# Shaping a minibinder against a DUF7344 protein

The surface our binder covers is mostly helical. A phenylalanine, a tyrosine and several leucines form a hydrophobic patch, bordered by asparagines, serines, a glutamate and arginine side chains. It belongs to our target, a DUF7344 domain-containing protein from Halobacteria.

Here is the target: MKELQKISLSLNDSFEALSNSRRRRVILLISRSKEPIPASDLAREIAANENQIDPNQVTGKQRSRVYIALIQSHLGLLDGLGVVEFDERAKLVAETDNTQPLANYIELLRRNCNVERGGT

And here is the starting minibinder, 65 residues long: SDEEEAIEIKRNILIYKYVMFDDYSPGARKSVKKIMLSLAKILEKSKNEENREVGRVIREKVKKL

All the structures and binding effects we discuss come from a computer model's assessment of the interface, with nothing measured in the lab. Each trial edits the best design so far, the current lead, and is compared with it. I always identify target residues as such; all others belong to the binder, which reaches the target with helices 1 and 3.

## The hydrophobic patch and its borders

Trial 1 is Ile15→Phe/Asp22→Val, both in helix 1. Ile15 nestles against the target's Phe15, Tyr105 and Leu109, while Asp22 hydrogen-bonds to target Asn20. The pair is predicted to diminish binding sharply. No reliable bound arrangement emerges, so we can only infer a cause: the ring may crowd the patch, or valine may leave a polar partner unsatisfied.

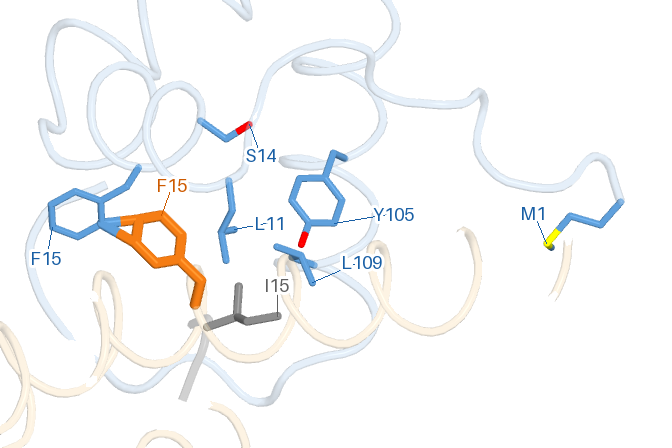
Ile15→Phe, with the old side chain in gray, the new one in orange, and target residues including Phe15, Tyr105 and Leu109 in blue. Each close-up shows one of several predicted models, with close polar atoms joined by dashes; the discussion ignores those that don't recur across predictions.

Trial 2 is Ile15→Met/Glu50→Lys/Electronic53→Asp/Val54→Ala, where the third edit is Glu53→Asp. Ile15 sits on the patch; in helix 3, Glu50 hydrogen-bonds to target Gln5, Glu53 touches target Leu11, and Val54 meets target Met1 and Leu11. Predicted binding is greatly diminished, and the binder cannot be placed with confidence. Swapping compact, branched side chains for flexible methionine and small alanine may loosen the fit.

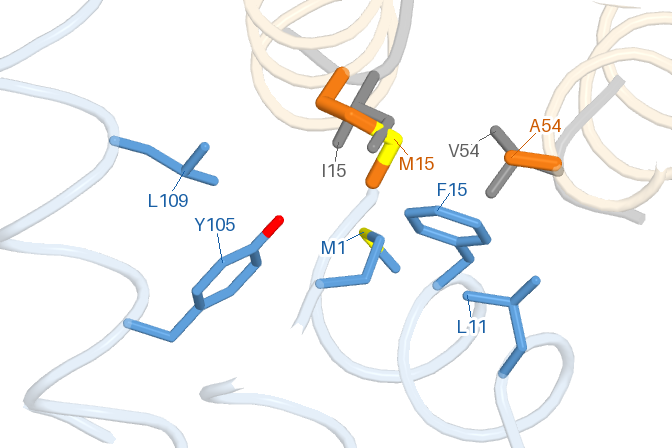
Ile15→Met/Val54→Ala beside the target's Met1, Leu11, Phe15, Tyr105 and Leu109.

## Helix 3 at the target's Asn12 and Glu16

Trial 3 makes a single edit, Lys61→Pro. This lysine lies along the target's Asn12 and Phe15, hydrogen-bonds to that asparagine and forms a salt bridge with target Glu16. The edit is predicted to diminish binding. Proline keeps no steady contact, and Tyr18 loses target Ser19, although Met20 gains target Leu109 and Glu50 gains target Met1. The likely cost is the lysine's lost interactions, perhaps with some distortion of the helix.

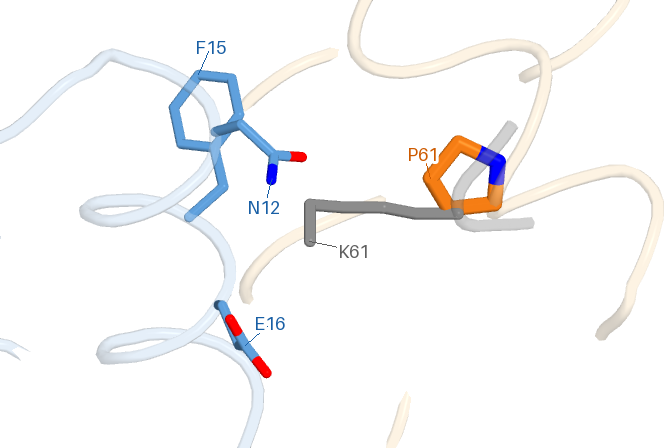
Lys61→Pro with the target's Asn12, Phe15 and Glu16.

Trial 4, Lys61→Glu, reverses the charge facing target Glu16. We see a large predicted drop in binding, with no dependable structure for the complex. Repulsion between two carboxylates, where there was a salt bridge, is the natural inference.

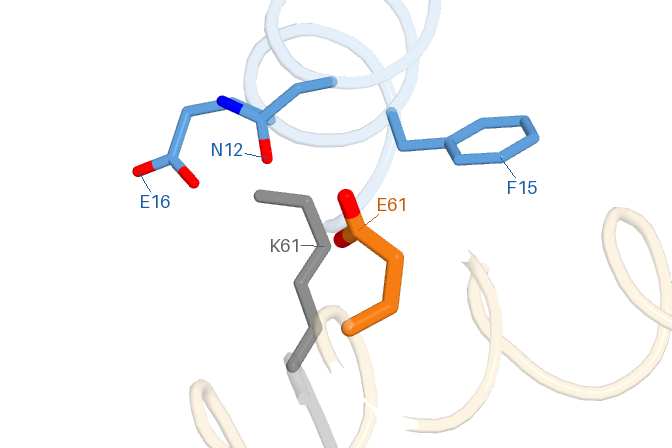
Lys61→Glu, laid onto the earlier design's pose, near target Asn12, Phe15 and Glu16.

## The end of helix 1 and its neighbors

Trial 5 is Arg11→Ile/Val19→Asp/Asp22→His/Glu53→Leu. Arg11 touches target Met1. Val19 rests on target Leu18 and Leu109, with a backbone hydrogen bond to target Arg24, while Asp22 and Glu53 meet target Asn20 and Leu11, respectively. Together these edits are predicted to diminish binding severely, and the binder's placement becomes uncertain. Burying aspartate between leucines is a plausible culprit, though it is not tested alone.

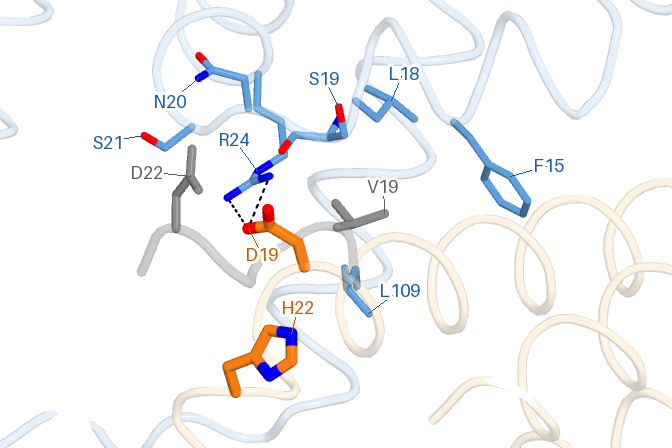
Val19→Asp/Asp22→His among target residues including Leu18, Asn20, Arg24 and Leu109.

Trial 6, Tyr18→Phe, removes the hydroxyl from a helix 1 ring lying against the target's Phe15 and Ser19. This is predicted to boost binding, and the variant becomes the current lead. Phenylalanine keeps both partners, and Asp22 gains a hydrogen bond to target Ser21. Presumably the ring does the useful work, and it is easier to bury without a hydroxyl that must shed water.

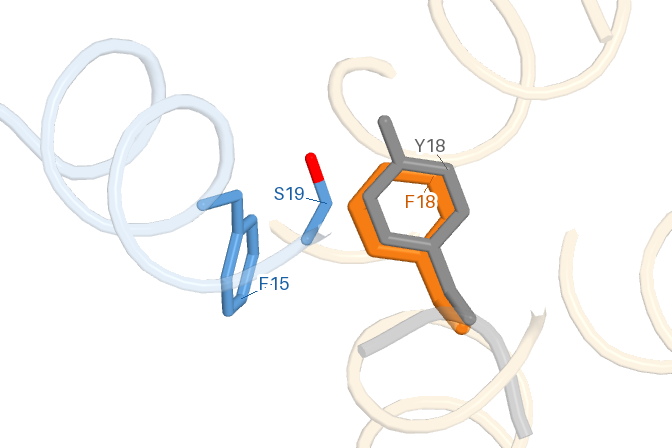
Tyr18→Phe against the target's Phe15 and Ser19.

Trial 7 is Arg11→Tyr/Phe18→Glu/Ser25→Asn/Glu53→Lys. Arg11 meets target Met1, Phe18 covers target Phe15 and Ser19, and Glu53 touches target Leu11; Ser25, in a loop, has no steady partner. Binding is predicted to diminish greatly. We have no trustworthy complex to inspect, but a carboxylate seems a poor substitute for a ring beside the target's phenylalanine.

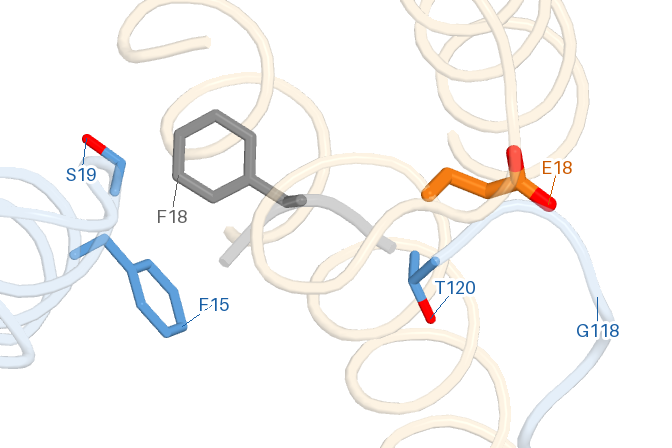
Phe18→Glu, superimposed on the earlier design's pose, near target Phe15 and Ser19.

Trial 8 spans both contact helices with Ile15→Leu/Met20→Ser/Val57→Ala/Lys61→Gly. Ile15 sits on the patch, Met20 lies against target Arg24 and Arg110, and Val57 joins Lys61 at target Asn12 and Phe15. The prediction is much diminished binding, without a clear docking position. Three side chains shrink and the lysine's charge disappears, so the damage may have several sources.

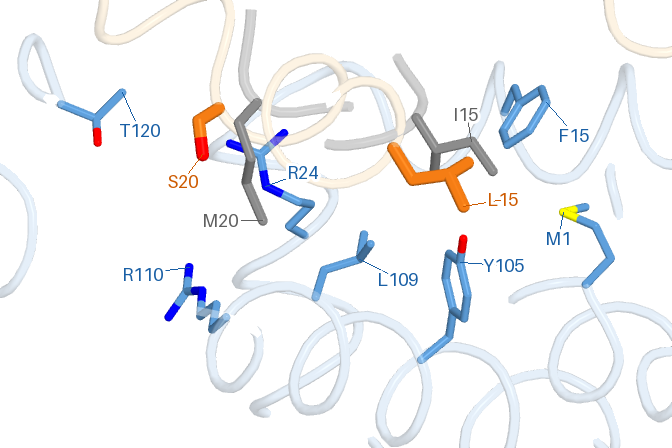
Ile15→Leu/Met20→Ser, laid onto the earlier design's pose, with target Phe15, Arg24, Tyr105, Leu109 and Arg110.

Trial 9 pairs Tyr16→Lys/Lys61→Phe. Tyr16, in helix 1, leans on target Leu109, while Lys61 bonds to target Asn12 and Glu16. This combination is predicted to diminish binding steeply, and leaves the complex poorly defined. Phenylalanine can supply neither the side-chain hydrogen bonds nor the salt bridge at position 61, which may explain the loss.

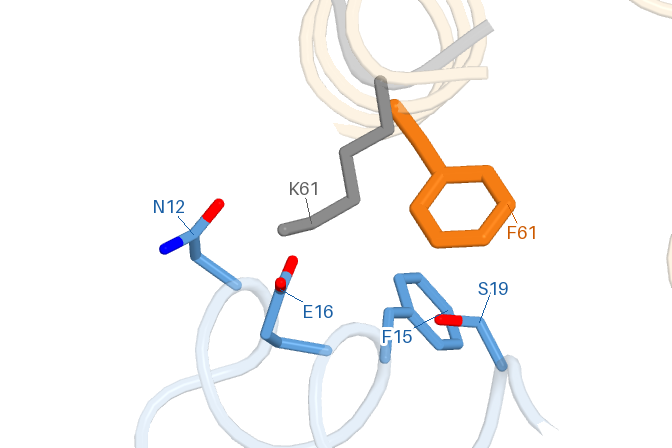
Lys61→Phe, overlaid on the earlier design's pose, beside target Asn12, Phe15, Glu16 and Ser19.

Trial 10 is Arg11→Gln/Val19→Leu/Tyr24→Ala/Glu50→Arg. Arg11 contacts target Met1, which Glu50 only grazes. Val19 sits against target Leu18 and Leu109, and the loop residue Tyr24 has no lasting target contact. Computed binding falls a long way, and no convincing complex forms in the model. Leucine may be too bulky for the valine's place, or losing the tyrosine may unsettle the binder's own loop.

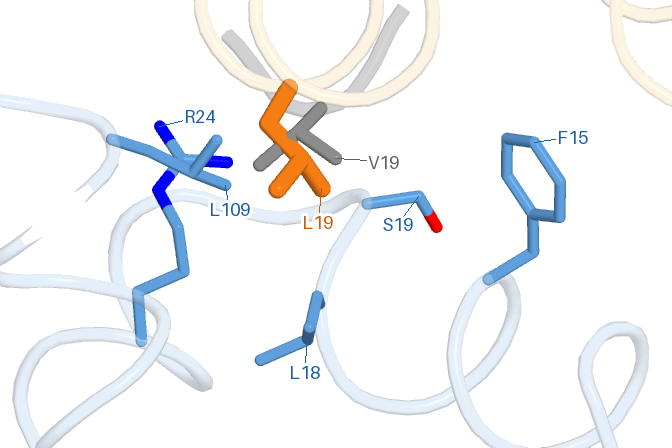
Val19→Leu among the target's Phe15, Leu18, Ser19, Arg24 and Leu109.

Trial 11 is Asp22→Gln/Ile58→Leu. In the current lead, Asp22 tucks against target Asn20 and Ser21, hydrogen-bonds to that serine's backbone and side chain, and forms a salt bridge with target Arg24. Ile58, in helix 3, touches target Phe15. The edits are predicted to diminish binding strongly. Leu58 still reaches the phenylalanine, but Gln22 merely brushes target Ser19 and Asn20, and Lys61 loses its bond to the backbone of target Asn12. This suggests that a short, charged side chain suits position 22, though Leu58 may share the blame.

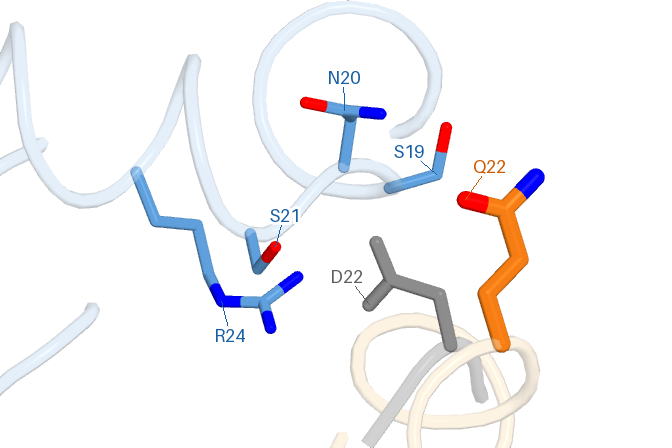
Asp22→Gln with the target's Ser19, Asn20, Ser21 and Arg24.

## The binder's loop and the target's N-terminus

Trial 12, Ser25→Gln, lengthens a loop residue that has no steady hold on the target. Predicted binding is essentially unchanged, so we keep the current lead. Glutamine finds no partner either, probably because this position lies outside the interface.

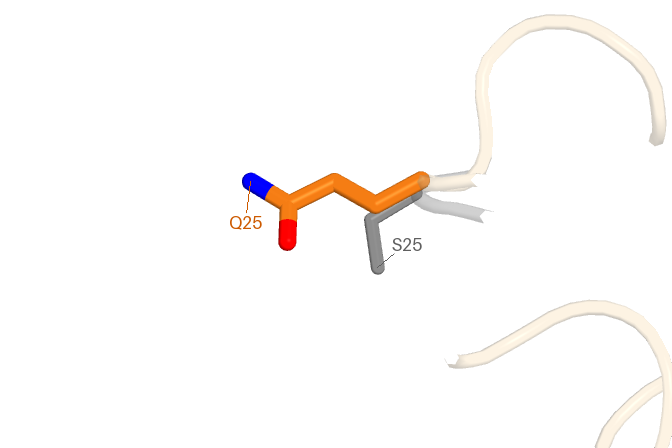
Ser25→Gln, with no target residue close enough to be drawn.

Trial 13 is Glu50→Trp, at a helix 3 position that just skims target Met1. Binding is predicted to stay about level, and the edit is not carried forward. Tryptophan spreads over target Leu4, Gln5 and Leu11, and Val19 gains target Phe15, while Lys61 loses its bond to the backbone of target Asn12. Gains and losses may cancel, or extra contact at this edge may simply be worth little.

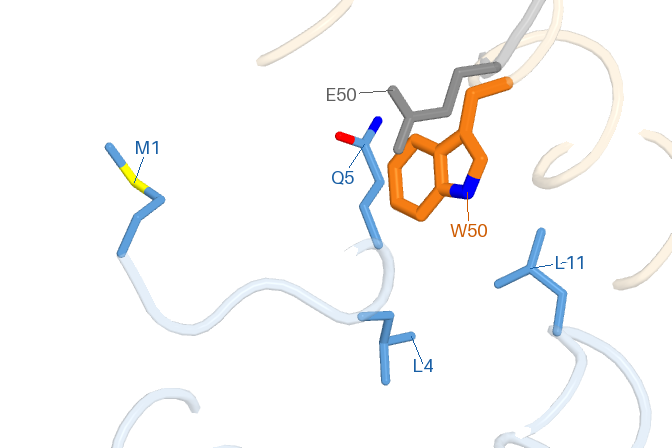
Glu50→Trp beside the target's Met1, Leu4, Gln5 and Leu11.

## Around the target's Leu109 and Leu11

Trial 14 is Met20→Phe/Lys30→Pro. Met20 lies against target Arg24 and Arg110; Lys30, in helix 2, makes no steady target contact. The pair is predicted to boost binding, and both edits enter the current lead. Phe20 keeps the arginines and adds target Leu109, Pro30 has no stable partner, and Val57 loses target Phe15. A flat ring plausibly suits both the arginines' charged groups and the leucine, but proline could also contribute through the binder's shape.

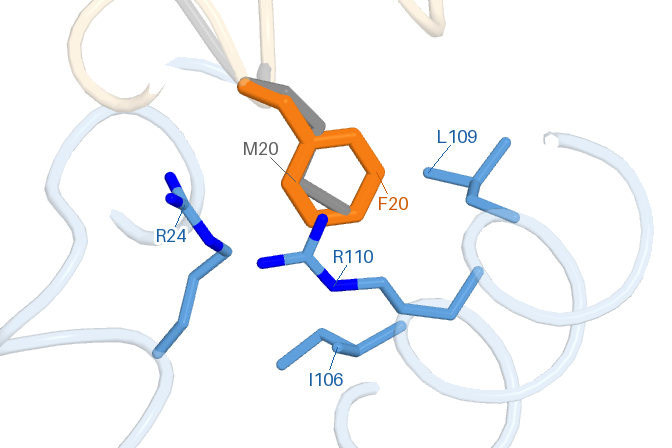
Met20→Phe with the target's Arg24, Ile106, Leu109 and Arg110.

Trial 15 is Tyr16→Glu/Phe18→Lys. Tyr16 now rests on target Leu109 and Cys113, and Phe18 on target Phe15 and Ser19. Modelled binding is heavily diminished, and the binder has no assured position. As in trial 7, a charge replaces the ring at position 18, consistent with a need for hydrophobic contact there, although neither trial isolates it.

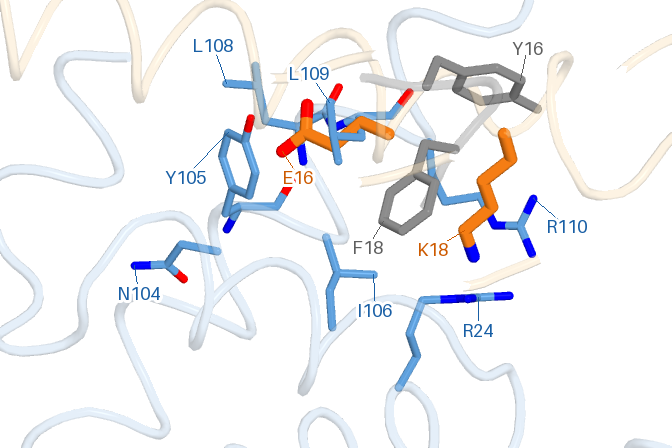
Tyr16→Glu/Phe18→Lys, laid onto the earlier design's pose, with target residues including Arg24, Tyr105, Leu109 and Arg110.

Trial 16, Glu53→Asp, shortens the helix 3 side chain resting on target Leu11. It makes no appreciable difference to predicted binding, and the current lead stands. Aspartate hardly reaches the leucine, but Val57 now contacts it, perhaps compensating. That hints that the loss in trial 2 comes from the accompanying edits.

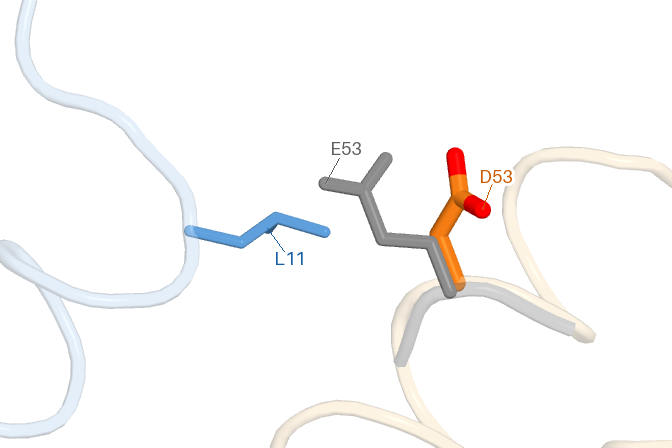
Glu53→Asp next to the target's Leu11.

Trial 17 is Phe18→Asn/Phe20→Tyr/Asp22→Asn/Glu50→Arg. Phe18 covers target Phe15 and Ser19, and Phe20 meets target Arg24, Leu109 and Arg110. Asp22 bonds to target Ser21 and Arg24, while Glu50 grazes target Met1 and Gln5. The set is predicted to diminish binding drastically, leaving no credible bound structure. Losing both the ring at 18 and the charge at 22 could account for that, so we learn little about tyrosine at 20.

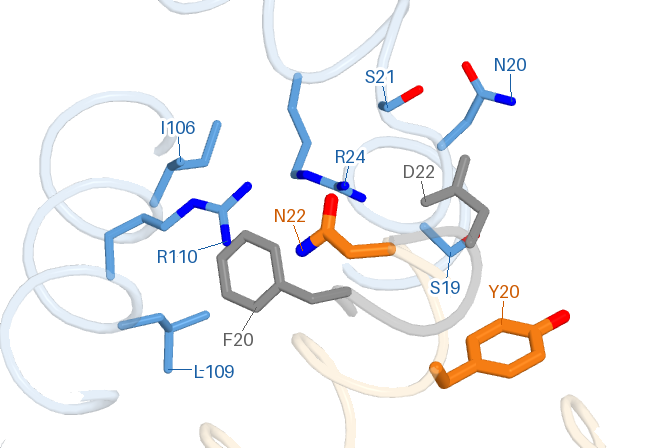
Phe20→Tyr/Asp22→Asn, superimposed on the earlier design's pose, near target Asn20, Ser21, Arg24, Leu109 and Arg110.

## The charged edges

Trial 18 applies Lys61→Glu to the current lead, where the lysine still engages target Asn12, Phe15 and Glu16. Once more, predicted binding is greatly diminished. This time we can inspect the complex: Glu61 holds no steady contact, although Val57 regains target Phe15. Glutamate costs more in both its trials than proline does in trial 3, which supports the idea of repulsion on top of lost bonds.

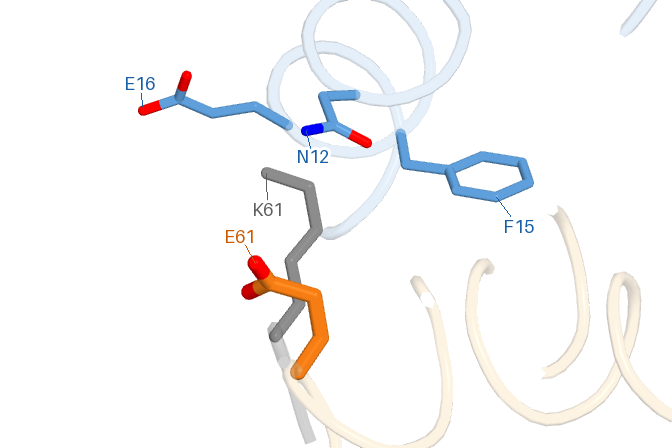
Lys61→Glu with the target's Asn12, Phe15 and Glu16.

Trial 19 is Glu8→Asn/Tyr16→Lys/Asp23→Glu/Glu50→Leu. In helix 1, Glu8 has no steady partner, Tyr16 touches target Leu109 and Cys113, and Asp23 forms salt bridges with target Arg24 and Arg110. Glu50 lightly brushes target Met1 and Gln5. These edits are predicted to boost binding, and all four are kept.

Glu23 retains both arginines and also reaches target Arg117, probably thanks to its extra length. Lys16 lies along target Asn112 and Cys113 and hydrogen-bonds to that asparagine's backbone. Leu50 settles on target Met1, Val54 gains target Phe15, and Asn8 remains unengaged. No single edit can take the credit, but the presence of Lys16 here points toward Lys61→Phe as the trouble in trial 9.

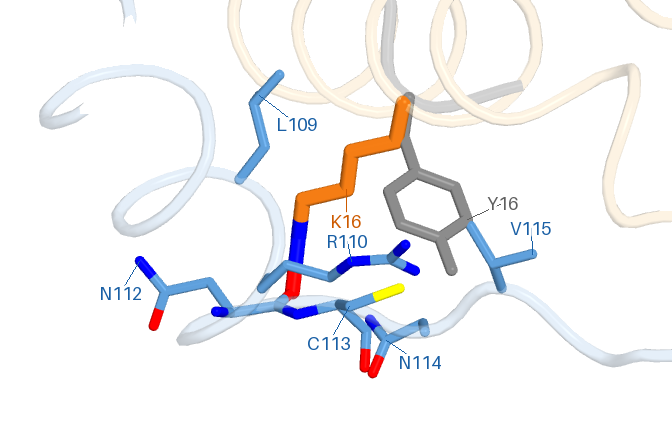
Tyr16→Lys among target residues including Leu109, Asn112 and Cys113.

## The whole interface

The design from trial 19 is the best overall, and is predicted to bind far better than the start. It carries Glu8→Asn/Tyr16→Lys/Tyr18→Phe/Met20→Phe/Asp23→Glu/Lys30→Pro/Glu50→Leu.

Its sequence is: SDEEEAINIKRNILIKKFVFFDEYSPGARPSVKKIMLSLAKILEKSKNELNREVGRVIREKVKKL

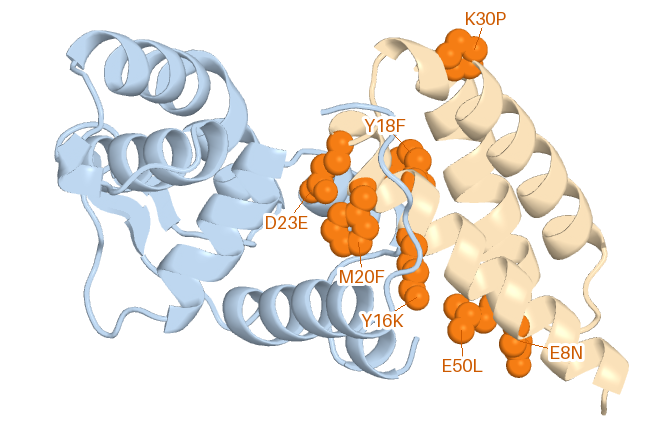
The final complex, with the target in pale blue, the binder in pale orange, and side chains that differ from the start as orange spheres.

So what does this target want? The predictions favor a hydrophobic center over the target's Phe15, Leu18, Tyr105 and Leu109, supplied by branched Ile15, Val19 and Ile58 and by phenylalanines at 18 and 20. Of these, only Phe18 is supported by an edit made alone.

Around that center, they favor complementary charges: a short aspartate at 22 for target Ser21 and Arg24, an acid at 23 for the target's arginine cluster, and, most clearly, lysine at 61 for target Asn12 and Glu16. Positions 16, 25, 50 and 53 appear more forgiving.

They argue against an acid or proline at 61 and, on the evidence of combined edits, against charged or strongly polar side chains at 18 and 19, reshaping Ile15 or Val19, and giving up the carboxylate at 22.